Student: The target is a DUF6883 domain-containing protein: MLPHADHAIVDEAKICDYLLSDTHPVGRFKARVFRSLGYTVESWTRLRDDLLHHGQTGTVQRIEMSAYGMKVVISATLKGPNGSARPFRTVWLIPDHSNQPRLVTAFPE

The starting nanobody is: QLQLVESGGGLVQAGGSMRLSCAASRNVILSSPGWHRQAPGKQRELVAKILDEYIFYADSVKGRFTISRDNTKNTVYLQMNSLKVEDTAVYYCAAGTSSTPGWYWGQGTQVTVSS

Predicted structure:
């Protein structure tokens, strides 16, 4: 599981302006996958909570030191509101000055 | 208030060894304890860190430094071997606690490696 998962944060902007954004240059491709699982911007907190759970229950694939802290990659199945499920990876950053992981991105495996 | 107190720093000749200790001021289990250092004119850098069962080292110290902990003493250690002049810095311990999201730094201890 993600180190310090119980302190993890998923920012509203990460979800609404990136992962579920139809117009973000990179995120729009991820948004298609999340929508296929039943996620919507109107209920963005469901995706937030499911990504937090993914970090809390998933398998650590990799931990790397970086210039900004520790980068952690988690793998687990993400089951969306419509019941569809896919294997996903989440990427988290634990800053050098904090025990609070922040979501960087998420994508299907 | 939780305080982290470093000890064990000082002057040592190159090739020597030194052990730093970092103790919590009250009886708490430290979360994500680590050691950072800052040489004059440089940015503070992570040297070693414990994340749950994982231990990480900066490339510059791998094989020479060892981080460890004793939870019964609420203490984190840095064993530094084969010291180089480049290891000269103020060393800071840093950690959270398991019960709060707060993050704490020690005051720092000077390590000076002479040739």
């Amino acid at each position: 599981m993600l180190p310090h998962a119980d302190h993890a944060i998923v920012d509203e902007a990460k979800i609404c302006d990136y992962l579920l954004s139809d117009t973000h240059p990179v995120g729009r491709f991820k948004a298609r996958v999340f929508r296929s699982l039943g996620y919507t911007v109107e209920s963005w907190t469901r995706l937030r909570d499911d990504l937090l759970h993914h970090g809390q229950t998933g398998t650590v694939q990799r931990i790397e030191m970086s210039a900004y802290g520790m980068k952690v990659v988690i793998s687990a199945t993400l089951k969306g509101p419509n019941g569809s499920a896919r294997p996903f990876r989440t990427v988290w950053l634990i800053p050098d000055h904090s025990n609070q992981p922040r979501l960087v991105t998420a994508f299907p495996e | 208030q939780l305080q982290l107190v470093e000890s064990g720093g000082g002057l040592v000749q190159a090739g020597g060894s030194m052990r730093l200790s970092c103790a919590a001021s009250r009886n708490v289990i430290l979360s994500s304890p680590g050691w950072h250092r800052q040489a004059p004119g440089k940015q503070r850098e992570l040297v070693a860190k414990i994340l749950d069962e994982y231990i990480f080292y900066a490339d510059s110290v791998k094989g020479r430094f060892t981080i460890s902990r004793d939870n019964t003493k609420n203490t984190v250690y840095l064993q530094m071997n084969s010291l180089k002049v480049e290891d000269t810095a103020v060393y800071y311990c840093a950690a959270g606690t398991s019960s709060t999201p707060g993050w704490y730094w020690g005051q720092g201890t000077q390590v000076t490696v002479s040739s």

Tutor: All the structures and binding effects here come from computation, not measurement.

Student: Numbering sequentially along each chain, the first step makes binder edits E53Q and W103L. Glu53 in CDR2 has no steady contact, while Trp103 in CDR3 lies against target His97, Ser98 and Asn99. Is the pair expected to enhance or reduce affinity?

Tutor: It is expected to enhance it, and this becomes the working design. Gln53 makes no steady contact, and Leu103 keeps His97 and Ser98. Target Asn99 now hydrogen-bonds to binder Lys49 and the backbone of Ser31, which gives up its bond to target His4. Binder Pro101 also meets target His7. Leucine may leave room around Asn99, though the two edits are not separated here.

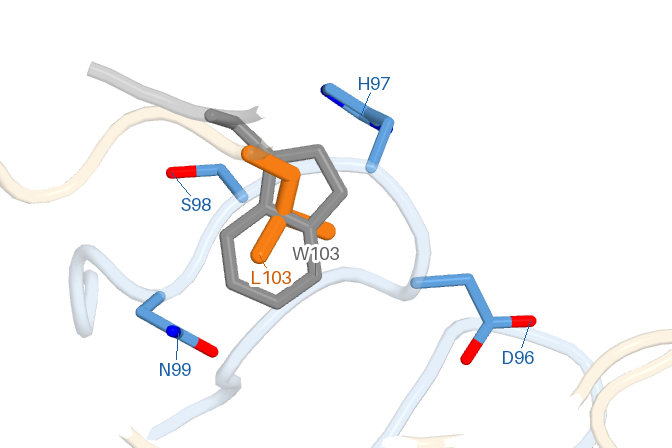
W103L, with the old side chain gray, the new one orange, and target Asp96 through Asn99 blue. These views use one predicted model apiece and draw its polar contacts as dashes; the text goes by what most predictions agree on, which may be fewer bonds.

Student: L103Q replaces that leucine beside target His97 and Ser98. Would poorer binding be expected?

Tutor: Yes, weaker binding is predicted. Glutamine touches only Ser98, and both new bonds to target Asn99 disappear. A nonpolar side chain probably sits better against the histidine ring.

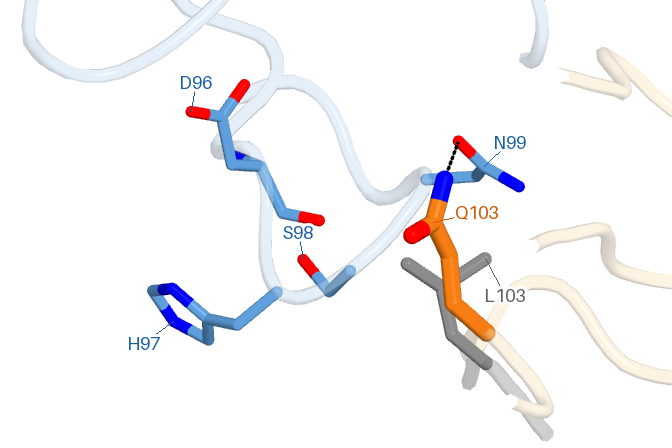
L103Q beside target Asp96, His97, Ser98 and Asn99.

Student: Binder Pro101 in CDR3 rests on target His7 and Gln100, with a backbone-to-backbone hydrogen bond to Asn99. Does P101S diminish predicted binding?

Tutor: No, it is about unchanged, and the working design keeps proline. Serine preserves all those contacts, so the ring itself seems dispensable.

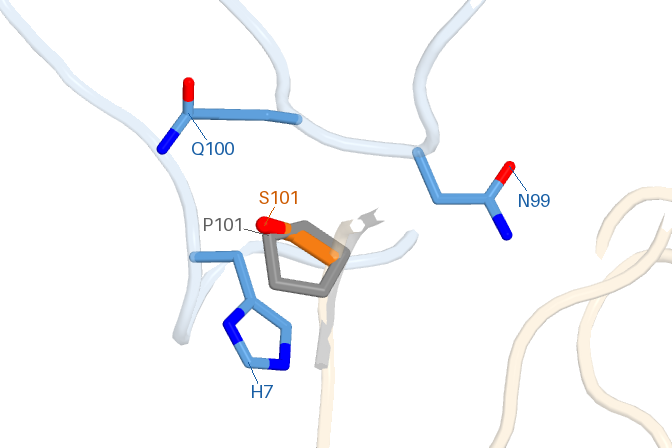
P101S with target His7, Asn99 and Gln100.

Student: Binder Ser32 in CDR1 touches target His4 and hydrogen-bonds to it. Does S32D retain, exceed or fall short of the working design's modelled binding?

Tutor: It is predicted to fall far short. The binder cannot be placed reliably, so there are no new contacts to read. Perhaps this spot cannot accommodate aspartate's added size and charge.

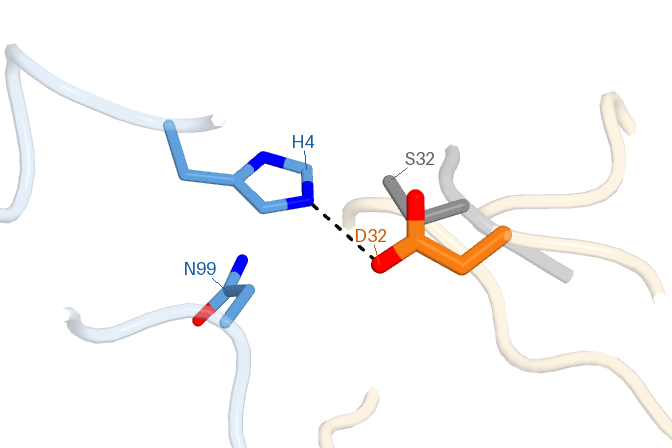
S32D near target His4 and Asn99.

Student: P101D changes the proline that meets target His7, Asn99 and Gln100. Is that a stronger or weaker candidate?

Tutor: Much weaker, the predictions suggest. Aspartate keeps Gln100 and the backbone bond to Asn99, and adds a backbone hydrogen bond with target Ser98. However, it leaves His7, and binder Lys49 loses its bond to Asn99. Since serine is tolerated, charge is a likelier problem than the missing ring.

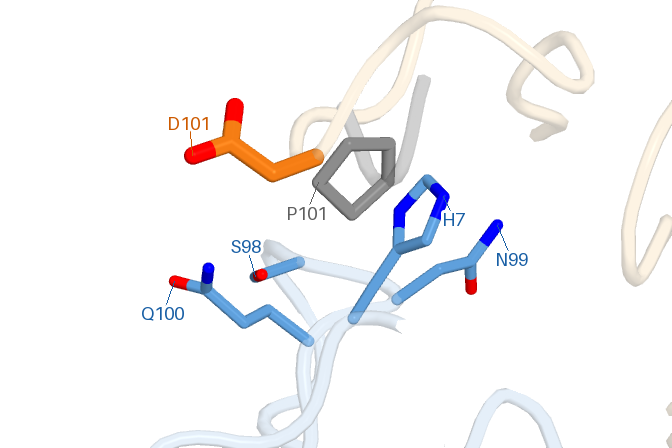
P101D among target His7, Ser98, Asn99 and Gln100.

Student: Binder Thr100 in CDR3 only grazes target His7. If we swap in T100P, does the binder hold on any differently?

Tutor: Yes, its modelled hold is far weaker. Pro100 has no steady contact, but losing so light a touch hardly explains that. Proline restricts the backbone and removes its amide hydrogen, which may distort the loop.

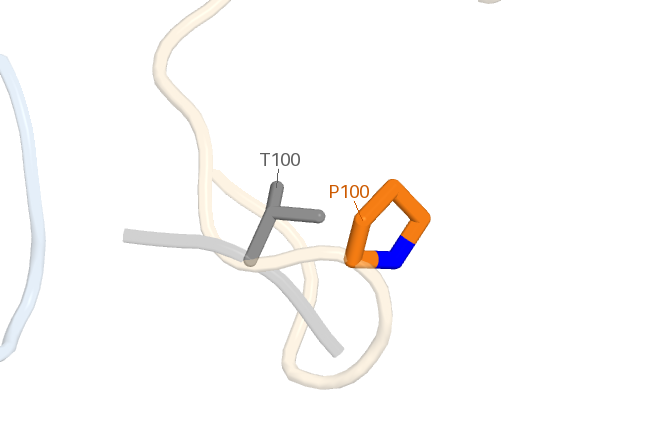
T100P, with the old binder laid onto the new pose and no target residue near enough to draw.

Student: Is P101H, again at the proline by target His7, Asn99 and Gln100, expected to raise or lower affinity?

Tutor: It is expected to lower it. Histidine keeps the backbone bond and both touches and hydrogen-bonds to His7, but loses Gln100. A compact, neutral residue seems to fit best between them.

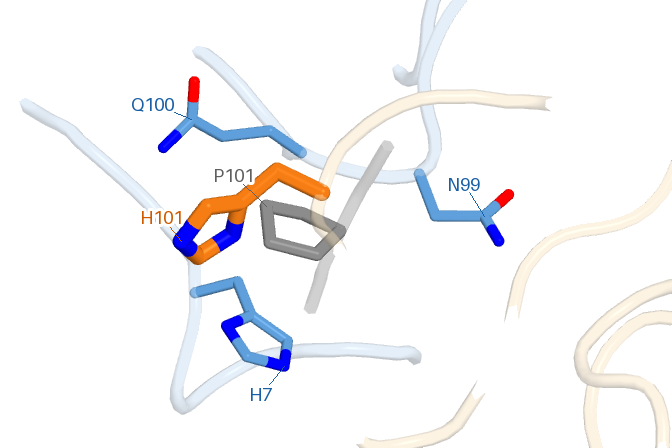
P101H alongside target His7, Asn99 and Gln100.

Student: L103E puts glutamate where leucine contacts target His97 and Ser98. Is weaker binding expected?

Tutor: Yes, far weaker binding is predicted, and no dependable arrangement of the complex emerges. Since the similarly shaped glutamine costs less, the charge probably adds a penalty, perhaps through nearby target Asp96.

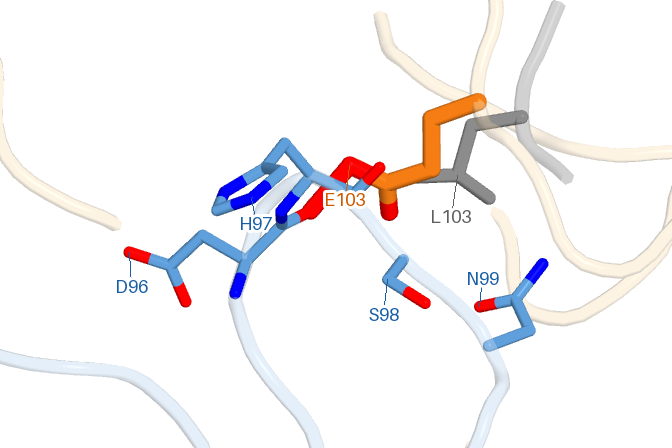
L103E with target Asp96 through Asn99.

Student: The next step pairs L51Y with S99N. Binder Leu51 in CDR2 nestles against target Pro3, Ile63, Met70 and Ile94, while binder Ser99 in CDR3 brushes target His7. Is predicted binding diminished?

Tutor: Yes, greatly diminished in the prediction, with the binder's placement left uncertain. A bulky, hydroxyl-tipped tyrosine may not fit that hydrophobic patch, but either edit could be responsible.

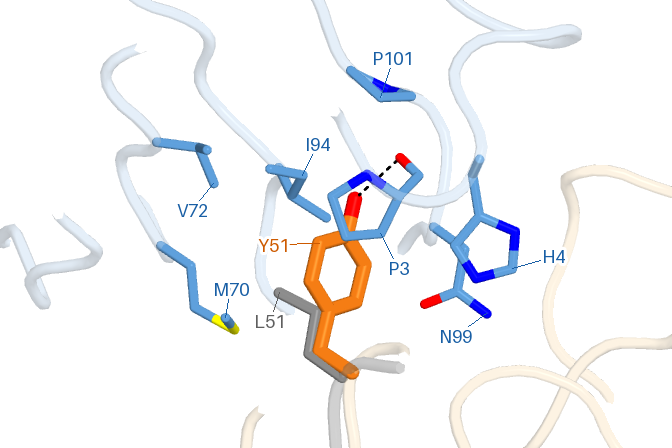
L51Y amid target residues including Pro3, Met70 and Ile94.

Student: Binder Gly102 in CDR3 has no steady target contact. Does G102D match, exceed or fall short of the working design?

Tutor: It exceeds it in predicted binding and is carried forward. Asp102 makes no steady contact either, but neighbouring Pro101 now also presses against target Asn99. Replacing flexible glycine may settle the loop into a useful shape.

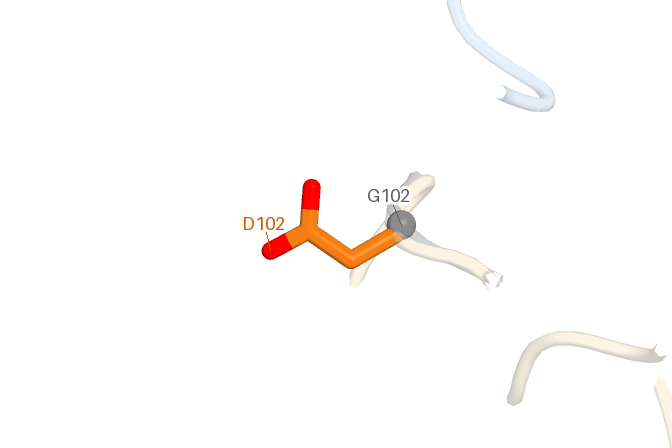
G102D, with no target residue within drawing range.

Student: D52G and T100P come together. Binder Asp52 in CDR2 leans on target Pro3, and Thr100 still skims target His7. Is this candidate stronger or weaker?

Tutor: Far weaker, as computed. Neither new residue keeps a steady contact, and target Asn99 loses its bond to binder Lys49 and its packing with Pro101. T100P is damaging alone in the earlier step and may suffice here, so the effect of D52G is unclear.

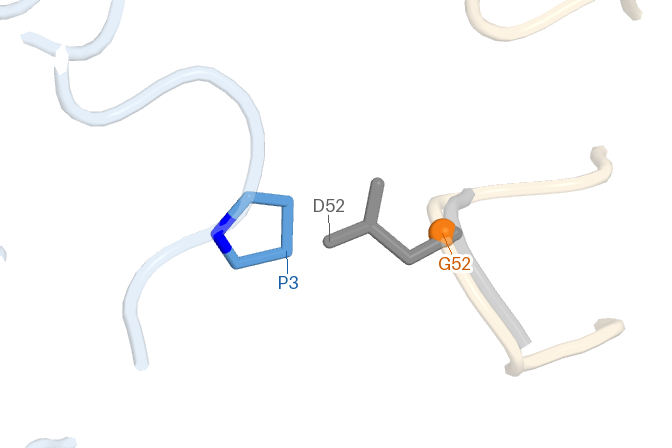
D52G next to target Pro3.

Student: Binder Phe56 in CDR2 contacts target Ile63 and Met70, and Leu103 contacts target His97 and Ser98. With F56L and L103W swapped in, does the hold change?

Tutor: Yes, the predicted hold loosens. Leu56 keeps both partners, and binder Lys49 gains Met70. Trp103 keeps its position's partners and reaches target Asn99, which loses its bonds to binder Ser31 and Lys49. Binder Ser32 also stops packing against target His4. Tryptophan may crowd Asn99, although this step alone cannot assign blame.

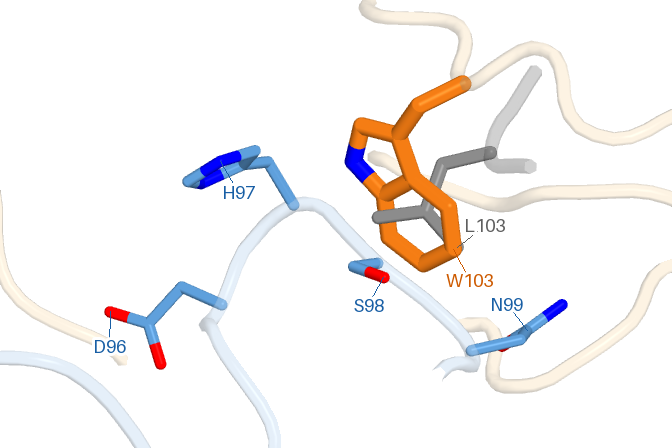
L103W beside target Asp96 through Asn99.

Student: Is F56L alone, at that contact with target Ile63 and Met70, expected to enhance or reduce affinity?

Tutor: It is expected to enhance it, and it joins the working design. Leucine keeps both contacts. Binder Leu46 and Lys49 now reach Met70 as Leu51 leaves it, and binder Tyr54 gains target Val60. The smaller hydrophobic side chain probably lets its neighbours settle closer. This also points to L103W as the previous step's liability.

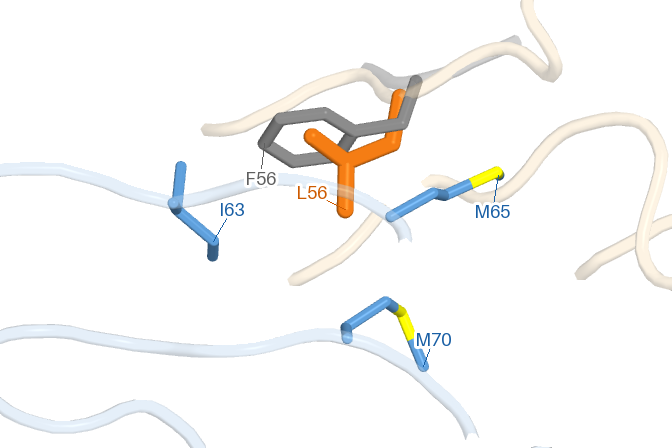
F56L with target Ile63, Met65 and Met70.

Student: Now take D52T with G96D. Binder Asp52 touches target Pro3, and binder Gly96 in CDR3 just reaches target Asn99. Would poorer binding be expected?

Tutor: Yes, much poorer binding is predicted. Thr52 keeps Pro3, binder Leu51 regains target Met70, and the new aspartate hydrogen-bonds to Asn99. But binder Ser31 loses its bond to Asn99, and Ser32 its packing against target His4. The aspartate may displace CDR1, though neither edit is tested alone.

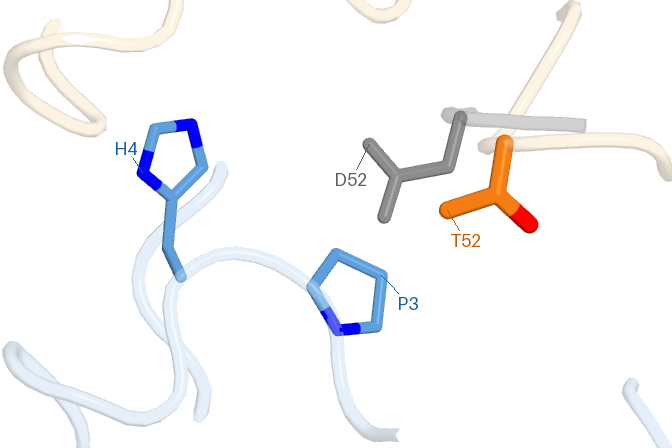
D52T near target Pro3 and His4.

Student: L103Y replaces the leucine against target His97 and Ser98. Is computed binding diminished?

Tutor: Yes, sharply. Tyrosine touches target Asp96, His97 and Asn99, while Asn99 loses its bonds to binder Ser31 and Lys49 and its packing with Pro101. As with tryptophan, a large ring appears to disrupt that network.

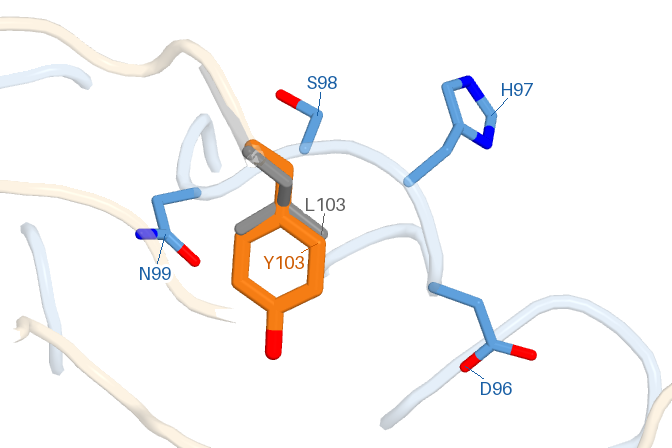
L103Y alongside target Asp96 through Asn99.

Student: T100S trims the threonine that lightly touches target His7. Does it retain, exceed or fall short of the working design's modelled binding?

Tutor: It is predicted to roughly retain it, and threonine stays. Serine grazes His7 too, although binder Leu51 loses target Ile63. Unlike proline, serine probably preserves the loop's shape.

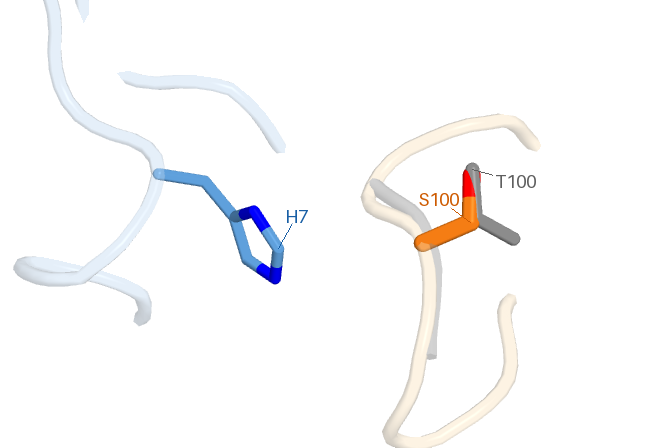
T100S next to target His7.

Student: Which design is best overall?

Tutor: The one carrying E53Q, F56L, G102D and W103L, predicted to bind far better than the start, with a confidently modelled interface: QLQLVESGGGLVQAGGSMRLSCAASRNVILSSPGWHRQAPGKQRELVAKILDQYILYADSVKGRFTISRDNTKNTVYLQMNSLKVEDTAVYYCAAGTSSTPDLYWGQGTQVTVSS

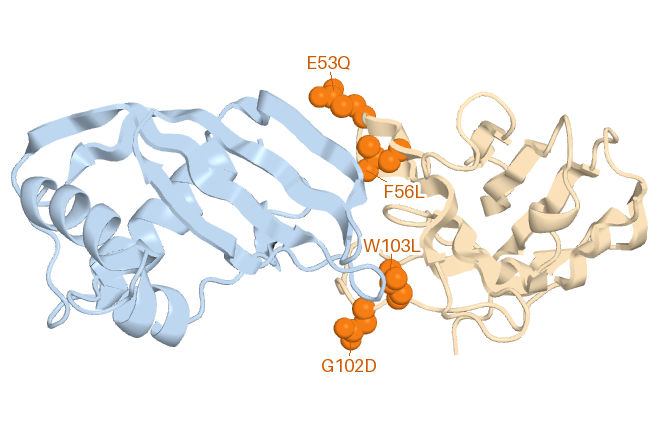
The final complex, with the target pale blue, the binder pale orange, and side chains that differ from the start as orange spheres.

Student: What does this target want from a binder?

Tutor: The predictions favor hydrophobic side chains over target Pro3, Val60, Ile63, Met65, Met70 and Ile94. Binder Leu46, Leu51, Tyr54 and Leu56 supply them, with leucine preferred to phenylalanine at 56.

They also favor hydrogen bonds to target Asn99 from binder Lys49 and the backbones of Ser31 and Pro101. Around that network, the binder does best with serine at 32 against target His4, a compact neutral residue at 101, aspartate over glycine at 102, and leucine at 103 against target His97 and Ser98.

They disfavor aspartate at binder position 32, proline at 100, aspartate or histidine at 101, and glutamine, glutamate or large aromatic rings at 103. An added hydrogen bond seems not to pay when it displaces contacts already in place.